Interviewer: The target is a bacterial DUF1330 domain-containing protein: MTAHVSVQIRIKDRAKLKEYASQAPATVAAHGGRFIVRGNVTEVLSGNADLDVVAMIEFPDAETARRWYNSAEYQALIPIREQGADMVFALVEMP

The starting minibinder is: DEKKKIVKKFYKALSKVAKNSPEAQKVVDEYYKILLKAAEGDDDDELINLFIEMSQKIMDILMQ

Folding the sequences together gives this model.
Amino acid sequence: MTAHVSVQIRIKDRAKLKEYASQAPATVAAHGGRFIVRGNVTEVLSGNADLDVVAMIEFPDAETARRWYNSAEYQALIPIREQGADMVFALVEMP
Amino acid sequence: DEKKKIVKKFYKALSKVAKNSPEAQKVVDEYYKILLKAAEGDDDDELINLFIEMSQKIMDILMQ
Repeated sequence: MTAHVSVQIRIKDRAKLKEYASQAPATVAAHGGRFIVRGNVTEVLSGNADLDVVAMIEFPDAETARRWYNSAEYQALIPIREQGADMVFALVEMP
Repeated sequence: DEKKKIVKKFYKALSKVAKNSPEAQKVVDEYYKILLKAAEGDDDDELINLFIEMSQKIMDILMQ
């Protein structure tokens, strides 16, 4: 039913990331999504990971999450996103 | 002053989104003051979290 998008973030350029982050949340919220977690990685407890920030975004369902990600307004932000950070987006669905 | 420039750009963008909603515009104006103060500090995460919080509040109002 509800779906989640996990985001693993490795920062490249803090100014560009801030520019992205000033615009991206509005696109999430416009599709009914909400950030339920956003936090700095202070310690990697196990495994090989090079990431600075982890976020989790909740959507009403997976189709809505896909529409948000593929929306014109979100896609338009990807160039500045790539300048600011390397990000891994994973769509997580309950069985 | 790069942080203040980003905050002003954010304010203008959300003011456009909120232009037909006095309730939403009030939230935009309130957060602008908070964002400018946060931009004077060293905590980038505080600033980004405020962008998220404001965006979610504005869209809650507009999507009612």

Designer: Every structure and binding outcome here is predicted rather than measured.

Interviewer: The first trial is Q56N. In the binder's third helix, Q56 hydrogen-bonds to the backbone of target F35. How would you characterise the outcome?

Designer: Predicted binding is about unchanged, so the start remains the parent, the best design so far. N56 keeps the bond and rests against target R34 and F35. Apparently either amide can reach that backbone.

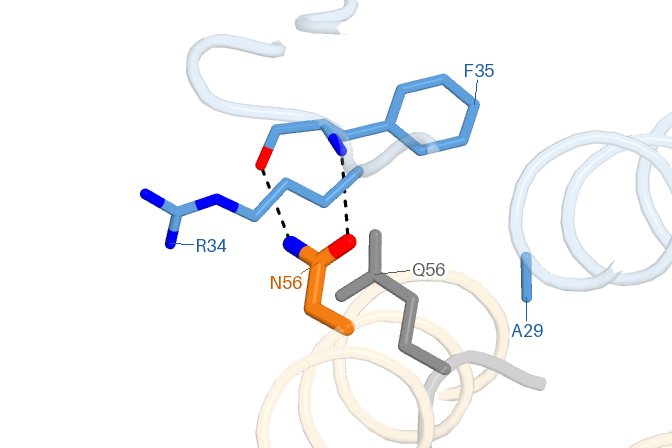
Q56N beside target A29, R34 and F35, with the old side chain gray, the new one orange and target residues blue. The close-ups each come from a single predicted structure, whose polar contacts are dashed; the text follows the consensus of the predictions, so the two can differ.

Interviewer: Along that helix, M59 lies against target A29 and A30. Would M59N make the complex more or less stable?

Designer: Less stable, by prediction, with no reliable placement of the binder. Short, polar asparagine probably covers those alanines poorly.

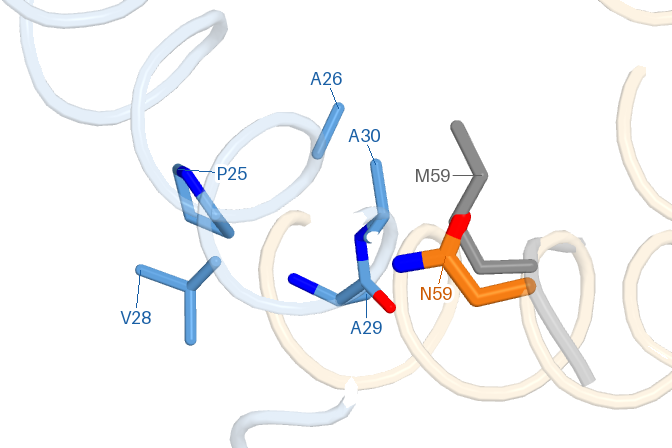
M59N overlaid on the parent's pose, near target A29 and A30.

Interviewer: Binder I52 nestles against target P25 and F35. How does I52L fare against the parent?

Designer: It is predicted to fare worse, and its position is uncertain. Leucine is similarly hydrophobic, so isoleucine's branching may matter between these rings.

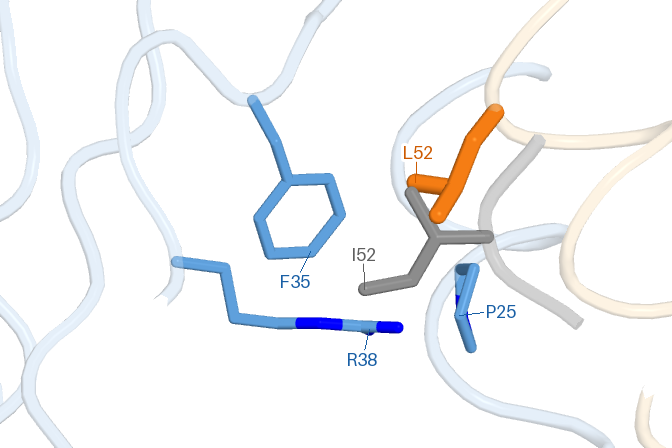
I52L with target P25, F35 and R38.

Interviewer: Characterise I48D/Q56W. Binder I48 touches target K18, A21 and R38, while Q56 bonds to the target's backbone.

Designer: Predicted binding is impaired, with no dependable contacts to read. Aspartate may bury a charge, or tryptophan may crowd the target's strand.

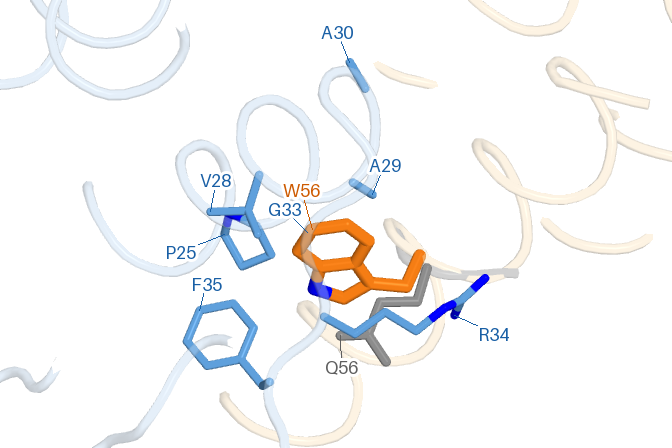
Q56W overlaid on the parent's pose, near target A29, R34 and F35.

Interviewer: If I52R replaced the isoleucine facing target P25 and F35, would the complex be more or less stable?

Designer: The expectation is less stable, and no clear arrangement emerges. A positive charge probably suits neither that nonpolar patch nor nearby target R38.

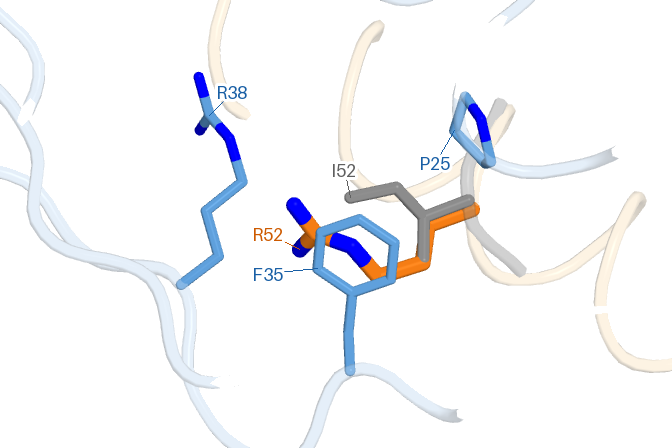
I52R overlaid on the parent's pose, near target P25, F35 and R38.

Interviewer: Binder D44 forms a salt bridge with target K18, and Q56 bonds to target F35. How does D44Y/Q56I fare?

Designer: Worse in the prediction, with the docking unresolved. Tyrosine lacks the charge and isoleucine's side chain cannot hydrogen-bond, so either could be responsible.

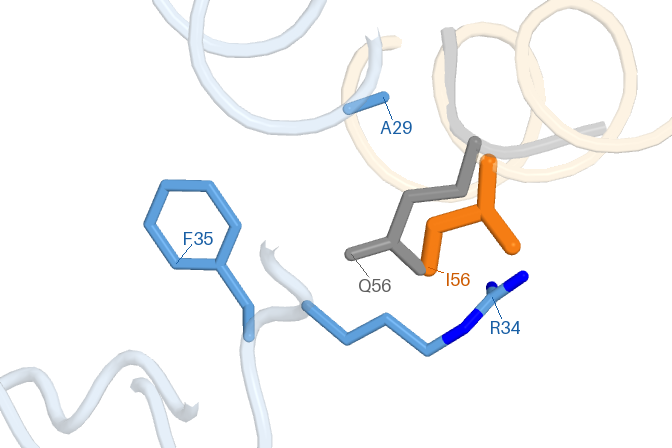
Q56I overlaid on the parent's pose, near target A29, R34 and F35.

Interviewer: What is the outcome of I52S, at the contact with target P25 and F35?

Designer: Impaired predicted binding, without a trustworthy placement. Serine is probably too small and polar to cover the patch.

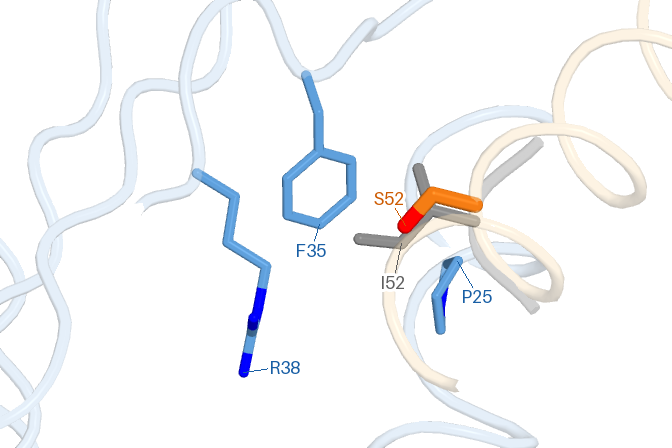
I52S overlaid on the parent's pose, near target P25, F35 and R38.

Interviewer: D45V/I52D changes that isoleucine and binder D45, which pairs with target R38 and hydrogen-bonds to target N40. More stable or less?

Designer: Less stable as modelled, with uncertain geometry. Valine cannot make those polar links, and aspartate brings charge to a nonpolar surface. Both may contribute.

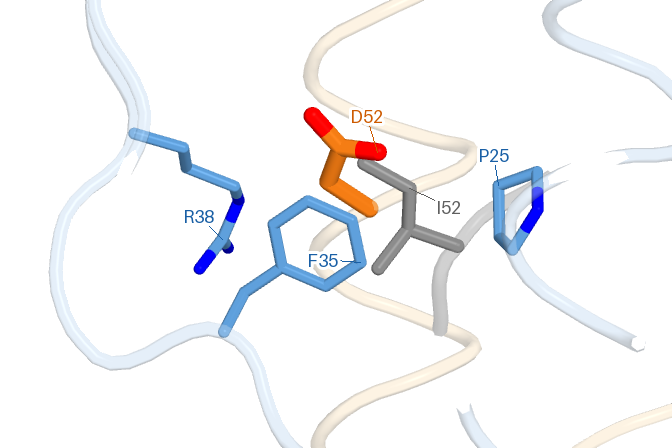
I52D with target P25, F35 and R38.

Interviewer: Binder S55 sits against target P25 and A26, while M63 grazes target A30. How does S55K/M63L compare?

Designer: It is expected to fare worse, and its contacts are unclear. Lysine may be too large for serine's place, though this trial doesn't separate the replacements.

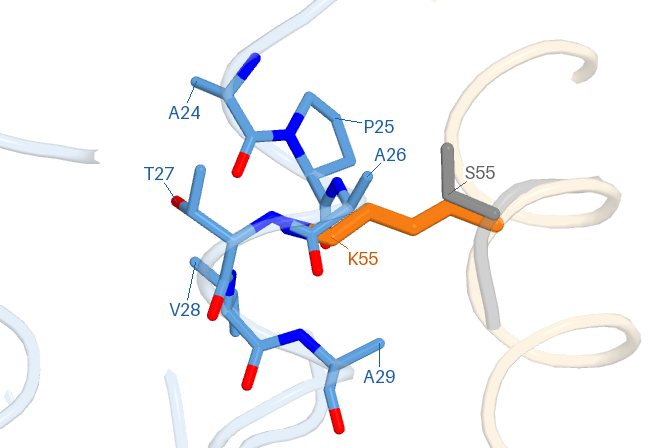
S55K overlaid on the parent's pose, near target P25, A26 and A29.

Interviewer: Characterise D60S/M63Y. Binder D60 makes a salt bridge with target R34, and M63 skims target A30.

Designer: Computed binding is impaired, with no settled arrangement. The missing charge or the bulky ring could explain it. The parent is still the starting design.

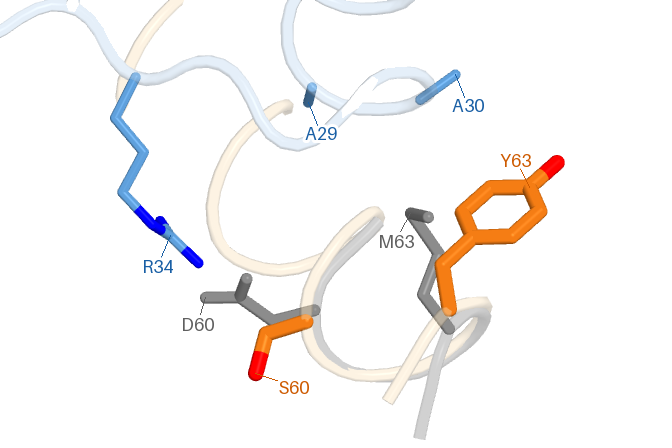
D60S/M63Y overlaid on the parent's pose, near target A29, A30 and R34.

Interviewer: Q56N/M59R changes the glutamine bonded to target F35 and the methionine on target A29 and A30. Would the complex be more or less stable?

Designer: Far more stable, by prediction, and this becomes the parent. N56 keeps the backbone bond and leans on target R34 and F35. R59 lies along target A29, G32, G33 and R34, hydrogen-bonding to the G32 backbone. Binder V17 also gains contact with target A26 and A30.

The glycine loop's accessible backbone plausibly suits a long hydrogen-bond donor, despite the like charge of target R34. Since Q56N alone changes little, the gain seems to need arginine, perhaps in partnership with asparagine.

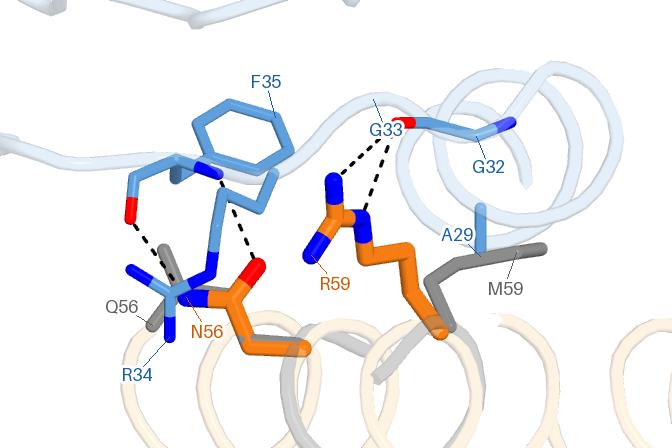
Q56N/M59R with the old binder overlaid on the new pose, near target A29, G32, G33, R34 and F35.

Interviewer: In the binder's first helix, I6 touches target K18. How does I6L fare?

Designer: Better in the prediction, so it is carried forward. L6 meets target K18, E19 and S22. Leucine's shape may cover this helix more fully, outweighing the loss of binder K9's salt bridge to target E19.

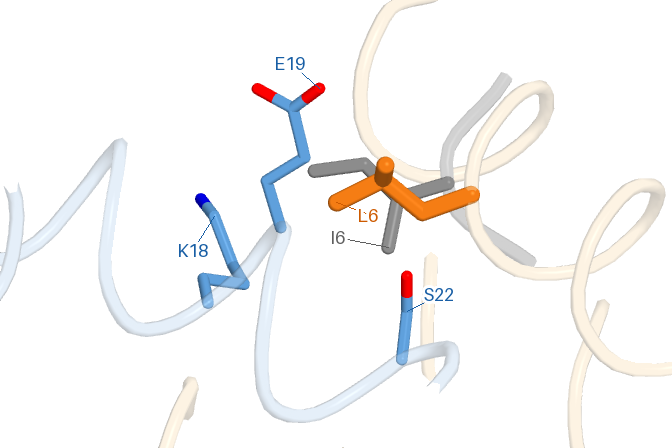
I6L with target K18, E19 and S22.

Interviewer: Binder N56 contacts target R34 and F35, and D60 pairs with that same arginine. What is the outcome of N56Q/D60A?

Designer: Predicted binding is greatly impaired, and the binder cannot be reliably placed. Losing D60 may leave the repulsion between binder R59 and target R34 uncompensated, or glutamine may fit poorly beside R59.

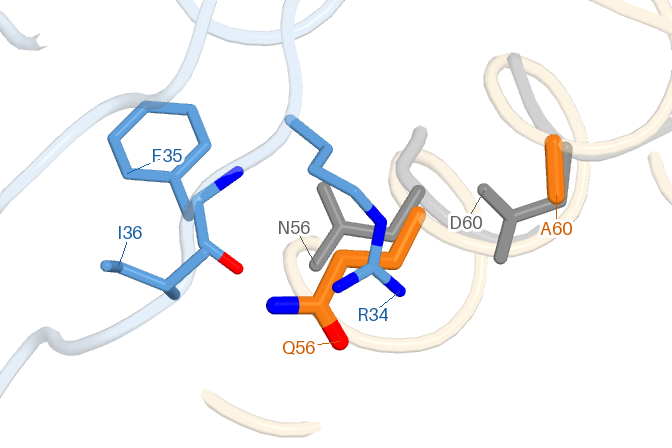
N56Q/D60A overlaid on the parent's pose, near target R34, F35 and I36.

Interviewer: Binder K9 now only brushes target E19 and Q23, while M63 rests on target G32. Is K9I/M63L more or less stable with the target?

Designer: About equally stable as modelled, so the parent stays. I9 settles against target Q23, while L63 hardly reaches target G32. These small changes may cancel, or simply matter little.

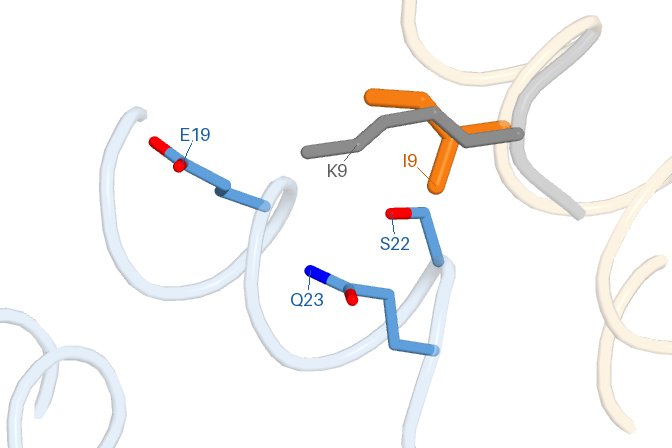
K9I with target E19, S22 and Q23.

Interviewer: In the binder's third helix, F51 presses on target S22. How does F51Q fare?

Designer: It is predicted to fare worse. Q51 makes only glancing contact with target A21 and S22. Binder F10 and S55 gain interactions with target P25, but these apparently cannot make up for the aromatic ring.

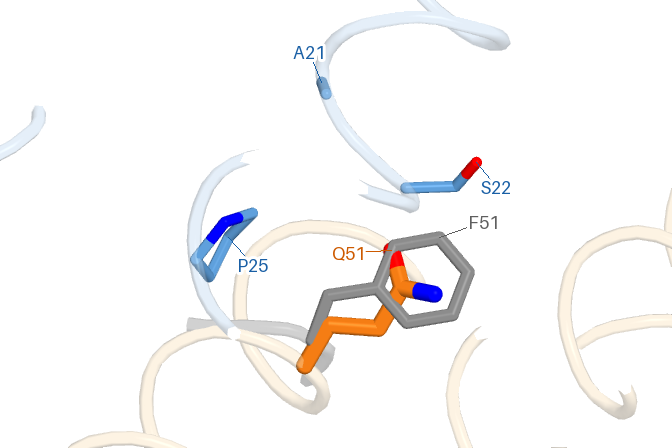
F51Q with target A21, S22 and P25.

Interviewer: Characterise K3S/M54A. Binder K3 lies against target K18, and binder M54 has no persistent contact with the target.

Designer: Predicted binding improves, and both replacements are kept. S3 hydrogen-bonds to target K18. Binder D45 gains a salt bridge with target R14, and binder V17 and I48 regain contact with target A26 and K18, respectively. Removing a lysine beside a lysine may ease repulsion, but M54A could contribute in ways the contacts don't explain.

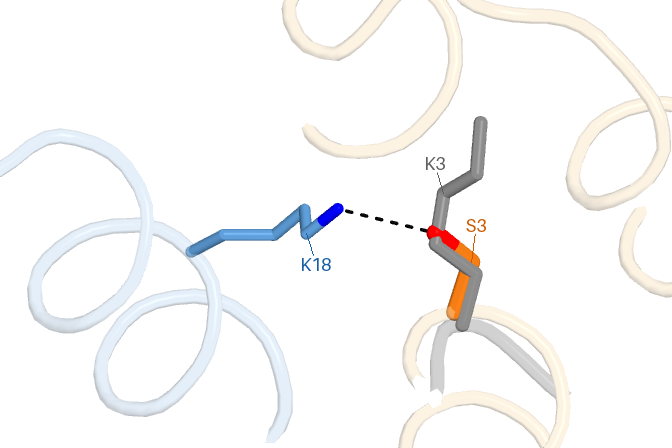
K3S with target K18.

Interviewer: Which design ranks best overall?

Designer: The one carrying K3S/I6L/M54A/Q56N/M59R, predicted to bind far better than the start, with a confidently modelled interface: DESKKLVKKFYKALSKVAKNSPEAQKVVDEYYKILLKAAEGDDDDELINLFIEASNKIRDILMQ

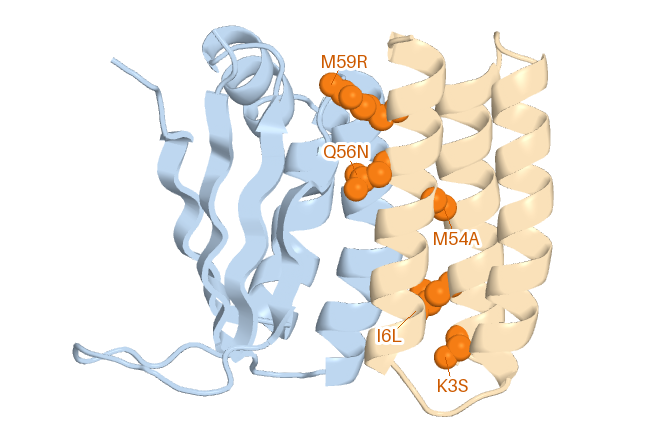
The final complex, with the target pale blue, the binder pale orange and side chains that differ from the start as orange spheres.

Interviewer: What does this target want from a binder?

Designer: The predictions favor a third helix with a hydrophobic centre: I48 on target K18 and A21, aromatic F51 on target A21 and S22, and I52 on target P25, F35 and R38, with small S55 alongside. Further along, they favor N56 and R59 together, bonding to the target's backbone at F35 and G32. Acidic D44, D45 and D60 meet target K18, R14 and R34, respectively. On the first helix, they favor leucine at 6 and, in company with A54, serine at 3.

They disfavor leucine, serine or arginine at binder position 52, glutamine at 51 and asparagine at 59. Removing the interface acids, putting charge at 48 or 55, or placing hydrophobic side chains at 56 also looks risky, though that evidence comes only from paired replacements.